The target is a bacterial archease domain-containing protein.

Target sequence: MTYRFVPHTADIRASIEAPTFRRLLEDLVQVLRELVAGDRPVQPHTARVIAVQAPDPPELLLALSREILDAFQLDGFVPARLEIDTLTQPPEPPSLRGRVLGEQFDPARHETQPEIKAVTRHGLVAEPTTEGWRAALLFDV

Starting nanobody, numbered sequentially like the target: QVQLQESGGGLVQAGGSLRLSCAASGSTVSTNRVTWYRQAPGKQREWVATMTIGGFLLYASSVEGRFTLSRDNAKNTVYLQMNSLKPEDTAVYYCNLRENYVDYWGQGTQVTVSS

Predicted structure:
């Protein structure tokens, strides 16, 4: 059985709340995993080095999301999780270095999902809260 | 046997609010994907919102900012809070629970939004 959207699928807004900036970034990668592969397990068979930096947290989330979606769209790489070696966070301009673990997309093991065309700045939020951090991202389908 | 019971539908004026409930038995809402779909007469079933296995909330852009998912684990129930309702939200709303890659469906609850 497969997860799927109906033919008139609207764009997807994802909402994330996390206790720390590090966890927010890790959770973003879990959202991306579900968007590209559905419910199916994704094995951490290979790793891709990732290094992103940005002037502020919303732009960092955008850069990270785009890097991972590009890897899926161009190379079939399905993310399983993010492992962060180095993280700079506010008040400094944010950056991360580490790796994304994952595997090659396999239609026998992963669910085909509606294609994500873009991650947009519309409604893009990543900000501290009293309980940690919250983010919202809009994915064009 | 997994069973889902939707409730909370009804007739409401535009701009009003309803809260739909999806109560599960034979399975657990906190460990499975739960999705709301809707179907208007003569239309295909449309995705509305999903609570993922990881607990992340996904919304169709047509309901973003107006609809909110939540869960009560003690009651084994997922809620869809629908605010600022519009006539185009009129539909039968179905709850879906996915366990071990098998989809289970409720019978649906009618929501009618009058102008």
């Amino acid at each position: 059985m497969t997860y799927r959207f109906v033919p008139h699928t609207a764009d997807i807004r994802a909402s994330i709340e996390a206790p720390t900036f590090r966890r927010l970034l890790e959770d973003l990668v879990q959202v991306l995993r579900e968007l590209v592969a559905g419910d199916r397990p994704v094995q951490p068979h290979t790793a891709r080095v990732i290094a992103v930096q940005a002037p502020d947290p919303p732009e960092l989330l955008l850069a990270l999301s785009r890097e991972i979606l590009d890897a899926f769209q161009l190379d079939g790489f399905v993310p399983a999780r993010l492992e962060i070696d180095t993280l700079t966070q506010p008040p400094e301009p944010p950056s991360l270095r580490g790796r994304v673990l994952g595997e090659q997309f396999d239609p026998a093991r992963h669910e085909t999902q509606p294609e994500i065309k873009a991650v947009t700045r519309h409604g893009l939020v990543a900000e501290p809260t009293t309980e940690g951090w919250r983010a919202a991202l809009l994915f064009d389908v | 046997q997994v069973q889902l019971q939707e409730s909370g539908g009804g007739l409401v004026q535009a701009g009003g609010s309803l809260r739909l409930s999806c109560a599960a038995s034979g399975s657990t809402v906190s460990t499975n994907r739960v999705t709301w779909y809707r179907q208007a007469p003569g239309k295909q079933r449309e995705w509305v919102a999903t609570m993922t296995i990881g607990g992340f909330l996904l919304y169709a852009s047509s309901v973003e900012g107006r609809f909110t998912l939540s869960r009560d684990n003690a009651k084994n129930t997922v809620y869809l809070q629908m605010n600022s309702l519009k006539p185009e939200d009129t539909a039968v709303y179905y709850c879906n629970l996915r366990e071990n890659y098998v989809d289970y469906w409720g019978q649906g609850t009618q929501v009618t939004v009058s102008s």

All structures and binding effects described here are computed predictions, and none has been measured.

The first mutant changes the binder's leucine 57 to tyrosine in CDR2, where the leucine forms a backbone hydrogen bond with Ser15 on a target strand. With this change, predicted binding stays about flat. The mutant cannot be placed reliably on the target, but a backbone bond would plausibly tolerate another side chain. The starting design remains the running best.

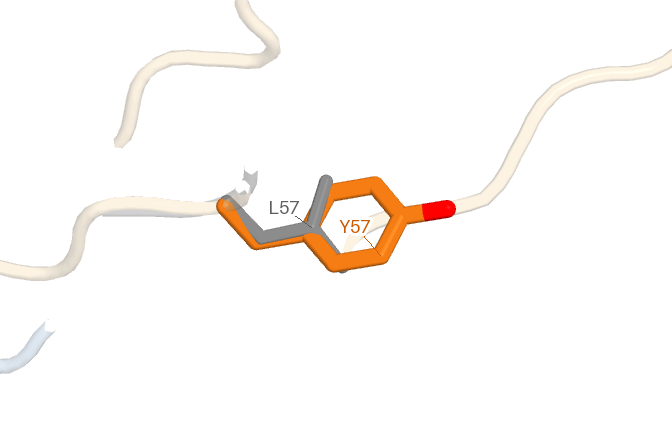
Leucine 57 to tyrosine, with no target residue near enough to draw; close-ups show old side chains in gray, new ones in orange and target residues in blue. In every panel, a dashed line is a polar contact in that particular model; the text counts only contacts that most of the models share.

The next mutant combines arginine 33 to histidine in CDR1 with phenylalanine 56 to tyrosine in CDR2. Arg33 forms salt bridges with the target's Glu34 and Asp39, while Phe56 rests against its Ile16, Asp27, Gln30 and Val31. Built from the running best, this mutant is predicted to be the weaker binder and is set aside. Its pose is uncertain, and neither change can be blamed individually.

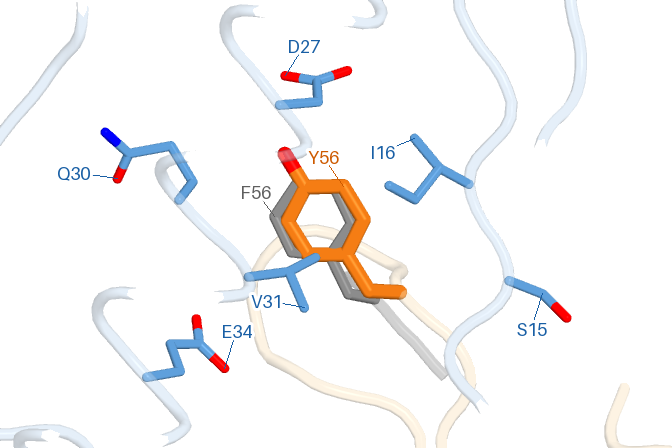
Phenylalanine 56 to tyrosine, with target residues Ser15, Ile16, Asp27, Gln30, Val31 and Glu34.

Arginine 33 to leucine is paired with threonine 52 to tyrosine. Both original residues engage the target's helical Glu34, the arginine by charge and the CDR2 threonine by hydrogen bonding and close contact. The predicted consequence is weakened binding, so the pair is dropped. No dependable pose emerges. Leucine offers the carboxylate no polar partner, and tyrosine may be too bulky here.

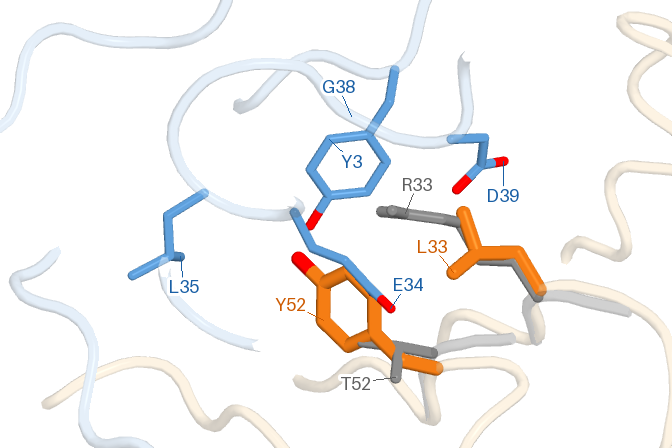
Threonine 52 to tyrosine and arginine 33 to leucine, overlaid on the earlier pose near target Glu34, Leu35 and Asp39.

Another mutant takes threonine 52 to proline and asparagine 96 to aspartate. Thr52 hydrogen-bonds to the target's Glu34, while Asn96 in CDR3 has no consistent partner. If both changes are applied, predicted binding goes up sharply, giving a new running best.

Pro52 only grazes Glu34, and Asp96 still has no stable contact. The binder's Phe56 and Leu58 now meet Glu34, while its Phe56 leaves the target's Asp27 and its Arg98 loses a salt bridge to Glu111. Proline restricts the backbone and may hold CDR2 in a favorable shape, although this mutant cannot separate the two changes.

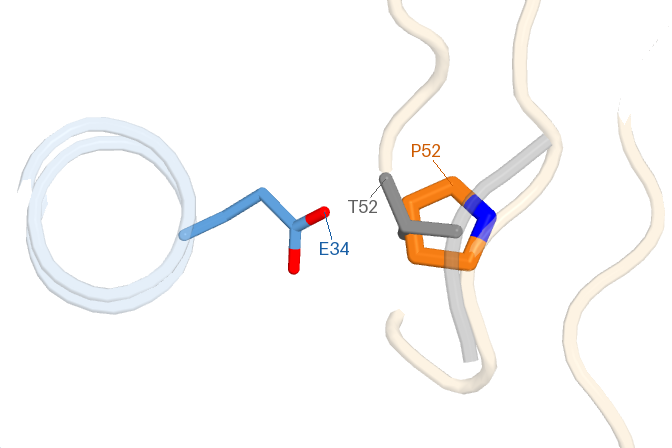
Threonine 52 to proline, beside target Glu34.

Within CDR2, phenylalanine 56 to tyrosine is combined with leucine 58 to phenylalanine. Phe56 touches the target's Ile16, Gln30, Val31 and Glu34, and Leu58 touches its Ile12, Ala14 and Glu34. This mutant is predicted to be the stronger binder and becomes the running best.

Tyr56 keeps the old contacts and adds a hydrogen bond to Glu34. Phe58 keeps its contacts too and reaches Val31 and Leu35, probably filling the hydrophobic space between the target's strand and helix more completely. The binder's Gly55 also gains a backbone hydrogen bond with the target's Glu17. Either change, or both, could account for the improvement.

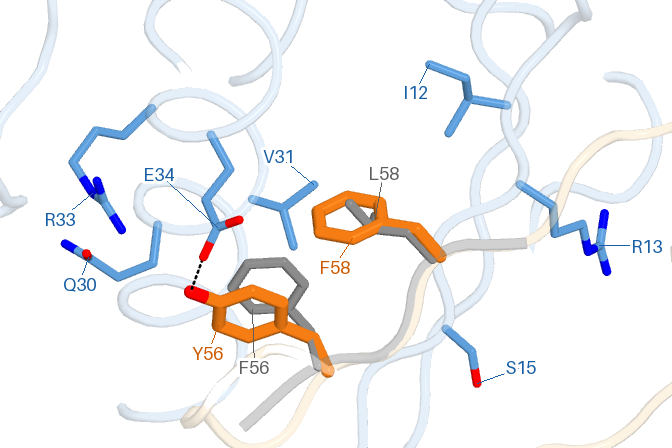
Phenylalanine 56 to tyrosine and leucine 58 to phenylalanine, with target residues including Ile12, Gln30, Val31 and Glu34.

Arginine 33 to tyrosine comes with proline 52 to glycine. At this stage Arg33 forms a salt bridge with the target's Glu34, and Pro52 lies against the same residue. The computed consequence is greatly weakened binding, and neither change is kept. The pose is unresolved. Glycine may loosen the loop, or tyrosine may fit poorly beside the glutamate.

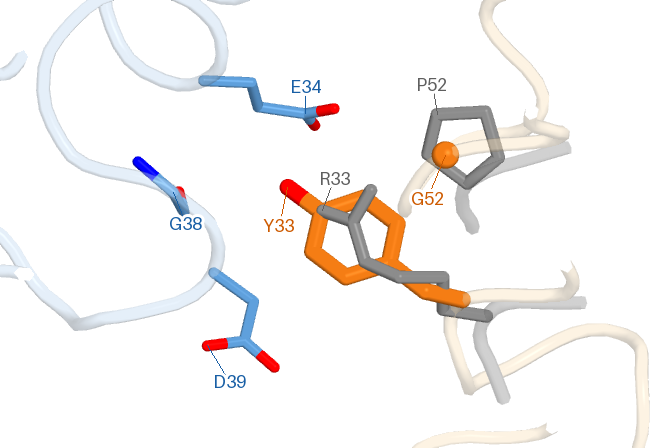
Arginine 33 to tyrosine and proline 52 to glycine, with target Glu34, Gly38 and Asp39.

The next mutant changes glycine 55 to valine and tyrosine 56 to glutamine. Gly55 bonds through its backbone to the target's Glu17, and Tyr56 spans the target's Ile16 and helix, hydrogen-bonding to Glu34. With these changes, predicted binding falls steeply, and the running best stands. There is no trustworthy pose, but branched valine may strain a turn suited to glycine, and glutamine lacks the ring's broad contact surface.

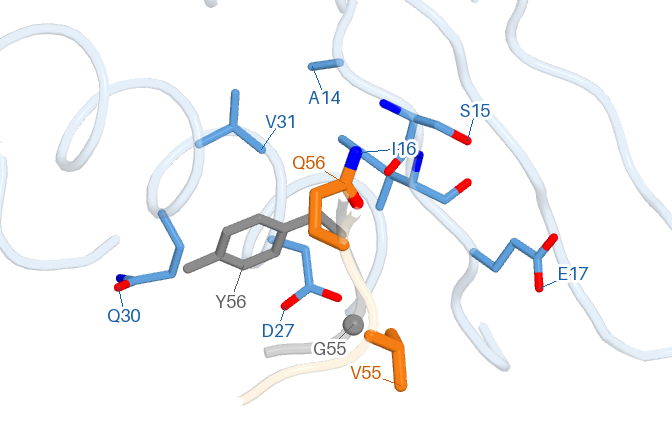
Glycine 55 to valine and tyrosine 56 to glutamine, overlaid on the earlier pose near target Ile16, Glu17, Gln30 and Val31.

Arginine 33 to histidine is now tried alone, replacing the side chain that forms a salt bridge with the target's Glu34. Compared with the running best, this mutant is the stronger predicted binder and takes its place.

His33 hydrogen-bonds to Glu34 and nestles against both Glu34 and Asp39. A compact polar ring seems to suit this acidic patch, even without a salt bridge. Histidine 33 and tyrosine 56 together fared worse on the starting design, which suggests that their value depends on the changes made since.

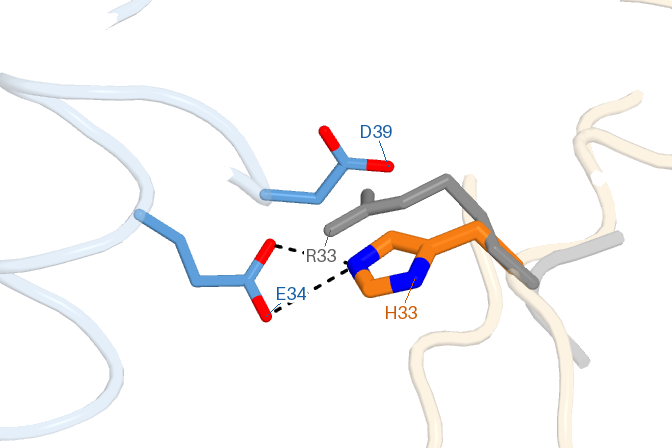
Arginine 33 to histidine, with target Glu34 and Asp39.

Leucine 57 to glutamate is paired with arginine 98 to lysine. Leu57 makes its backbone bond with the target's Ser15, and Arg98 in CDR3 forms a salt bridge with the target's Glu111 in the current model. The predicted consequence is much weaker binding, so both are discarded. Without a reliable pose, the cause is open: the new glutamate might be repelled by the target's Glu17, or lysine might not reproduce arginine's reach and bonding geometry.

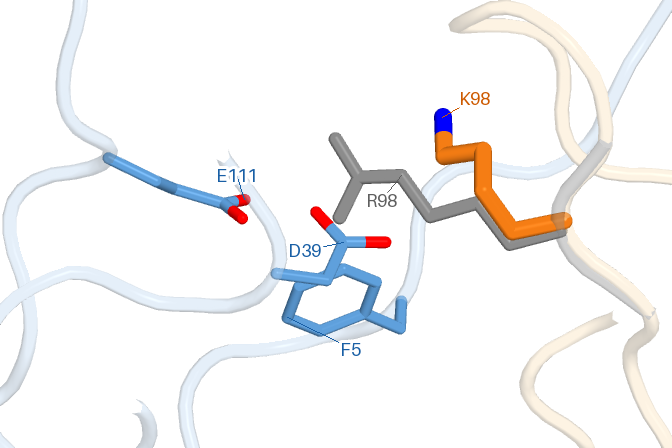
Arginine 98 to lysine, overlaid on the earlier pose with target Phe5, Asp39 and Glu111.

Changing proline 52 to threonine restores the starting residue where the proline touches the target's Glu34. If this is applied, predicted binding drops sharply, so proline stays. No convincing pose is found, but this single change shows that proline matters in the running best. Since the mutants carrying tyrosine or glycine here also lost ground, backbone rigidity is a reasonable explanation.

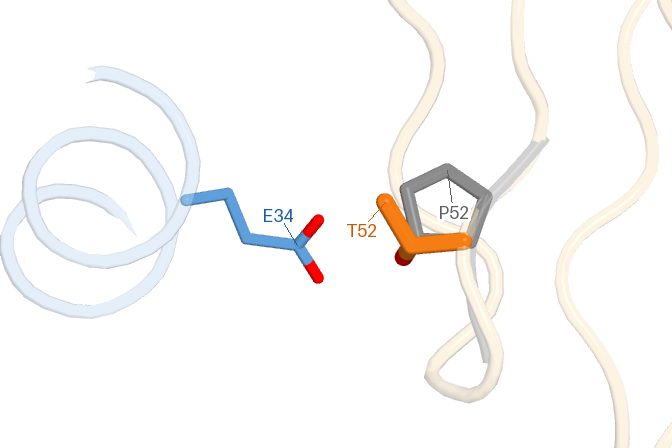
Proline 52 to threonine, overlaid on the earlier pose beside target Glu34.

Leucine 57 to tyrosine returns on the current background, where Leu57 still bonds through its backbone to the target's Ser15. The mutant is predicted to bind neither more strongly nor more weakly, and the running best is unchanged. Tyr57 preserves the bond and lays its ring against Ser15 and Glu17. These extra contacts apparently add little, perhaps because they lie at the exposed rim.

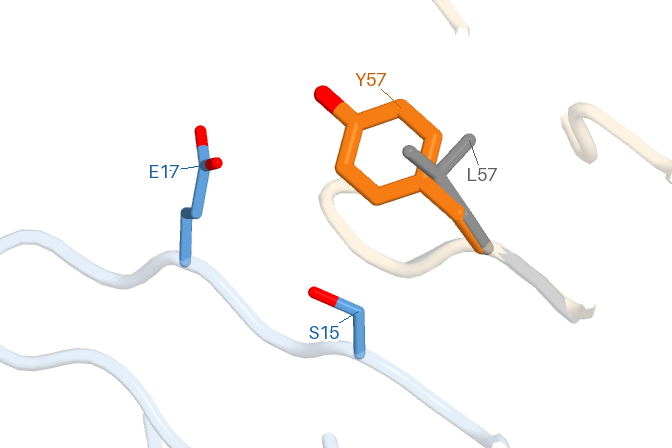
Leucine 57 to tyrosine, with target Ser15 and Glu17.

Tyrosine 56 to serine is combined with tyrosine 104 to phenylalanine. Tyr56 contacts the target's Ile16, Gln30, Val31 and Glu34, whereas Tyr104 in CDR3 has no lasting contact. The computed consequence is severely weakened binding, and the mutant is dropped. Its placement is uncertain. Serine is probably too small to cover the ring's site, though the change at 104 may contribute.

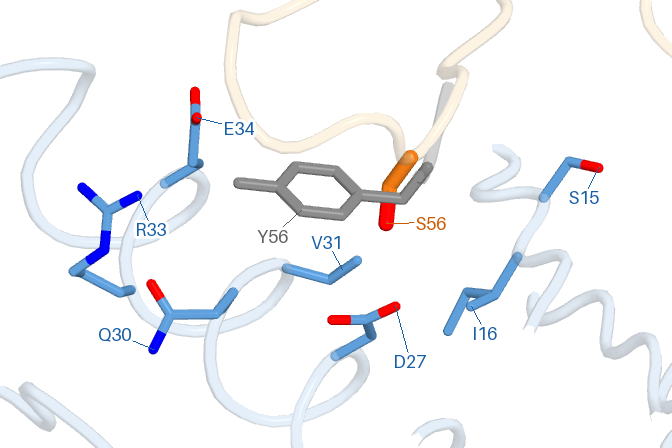
Tyrosine 56 to serine, overlaid on the earlier pose near target Ile16, Gln30, Val31 and Glu34.

Another mutant takes leucine 57 to glycine and aspartate 103 to tryptophan. Leu57 pairs with the backbone of the target's Ser15, while Asp103 in CDR3 has no steady partner at this stage. With both changes, predicted binding goes far down, and neither is retained. The pose is undetermined. Glycine could destabilize the strand pairing, or tryptophan could crowd the target's N-terminal segment.

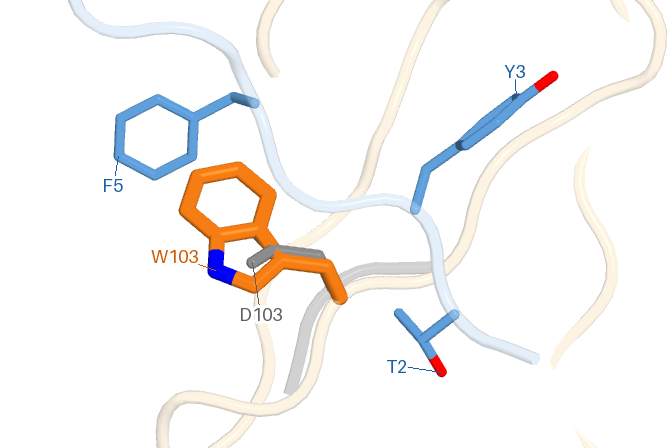
Aspartate 103 to tryptophan, overlaid on the earlier pose with target Thr2, Tyr3 and Phe5.

Tyrosine 104 to aspartate alters a binder residue with no persistent target contact. Against the running best, this mutant is predicted to be much the weaker binder and is set aside. It has no reliable pose, and the contacts do not explain the loss. The tyrosine may help support CDR3 itself.

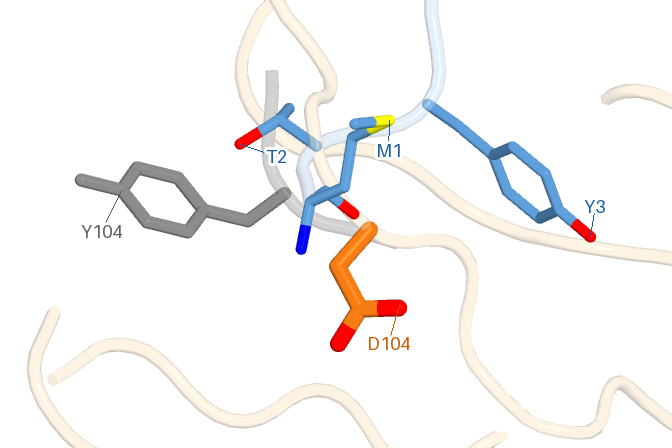
Tyrosine 104 to aspartate, overlaid on the earlier pose with target Met1, Thr2 and Tyr3.

Tyrosine 56 to histidine swaps the ring that covers the target's Ile16, Gln30 and Val31 and hydrogen-bonds to its Glu34. The predicted consequence is greatly weakened binding, so tyrosine stays. Although the pose is unclear, this single change agrees with the glutamine and serine mutants: smaller, more polar side chains seem unable to replace a six-membered aromatic ring here.

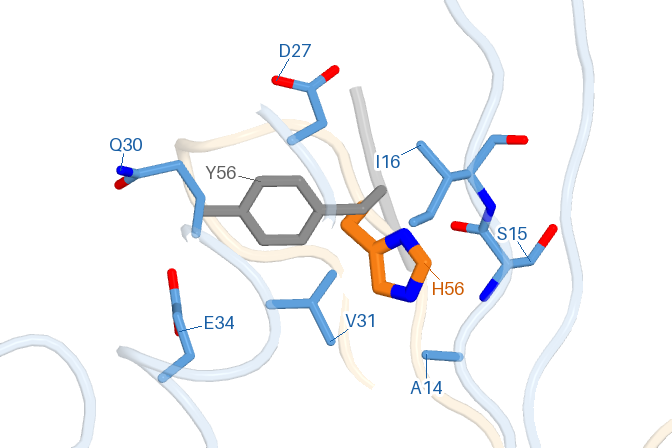
Tyrosine 56 to histidine, overlaid on the earlier pose near target Ile16, Gln30, Val31 and Glu34.

Leucine 57 to tyrosine is now paired with tyrosine 59 to threonine. The original CDR2 residues form backbone hydrogen bonds with the target's Ser15 and Arg13, respectively. If both changes are applied, predicted binding goes up, and the mutant becomes the running best.

Both backbone bonds survive, and Tyr57 leans on Ser15. Elsewhere, the binder's Tyr56 loses its hydrogen bond to Glu34, its Glu64 loses its contact and salt bridge with Arg13, and its Arg98 approaches the like-charged Arg4 of the target. These shifts do not explain the gain. Because tyrosine 57 alone was neutral on this background, threonine 59 or the combination is probably responsible, perhaps through threonine's preference for strand conformations.

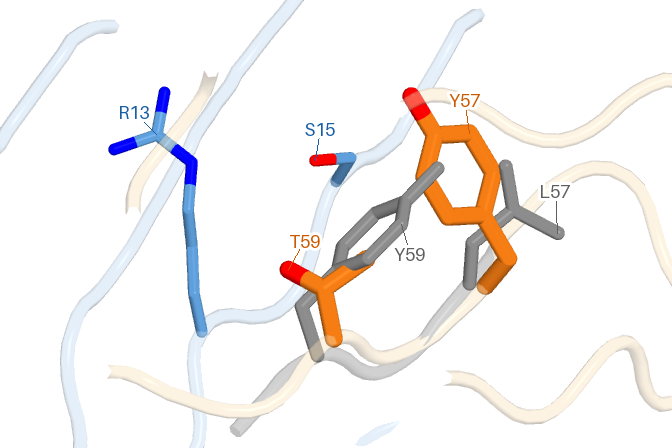
Leucine 57 to tyrosine and tyrosine 59 to threonine, with target Arg13 and Ser15.

This mutant is the best design overall, with a confidently modelled interface and far stronger predicted binding than the start. It carries forward His33, Pro52, Tyr56, Tyr57, Phe58, Thr59 and Asp96.

Final sequence: QVQLQESGGGLVQAGGSLRLSCAASGSTVSTNHVTWYRQAPGKQREWVATMPIGGYYFTASSVEGRFTLSRDNAKNTVYLQMNSLKPEDTAVYYCDLRENYVDYWGQGTQVTVSS

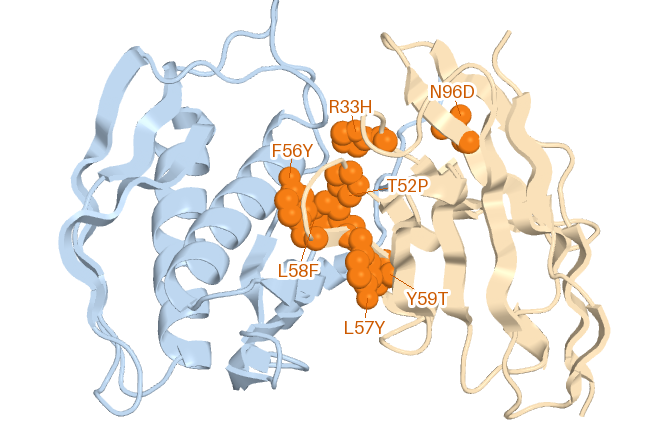
The final complex, with the target in pale blue, the binder in pale orange and side chains that differ from the start as orange spheres.

For this target, the predictions favor a binder that pairs with its exposed strand. Binder residues 55, 57, 59 and 61 make backbone hydrogen bonds with the target's Glu17, Ser15, Arg13 and Asp11. Leucine or tyrosine serves at 57, and threonine at 59 does well alongside tyrosine 57. Between the target's strand and helix, the models favor large aromatic side chains: Tyr56 over Ile16, Gln30 and Val31, and Phe58 against Ile12, Ala14, Val31 and Leu35. Beside the target's Glu34, they favor a rigid proline at binder position 52 and, in that setting, a hydrogen-bonding histidine at 33.

In the final model, the binder's framework residues Tyr37 and Trp47 hold the target's N-terminal segment, and its acidic Asp96 and Asp103 form salt bridges with Arg4 there. Its Arg98 and Tyr101 meet the target's loop at Asp39 and Arg40.

The predictions argue most clearly against replacing Pro52 with threonine, putting a smaller polar residue at 56, or placing aspartate at 104. Valine at 55, glycine or glutamate at 57, lysine at 98 and tryptophan at 103 also warrant caution, though each was tested only alongside another change.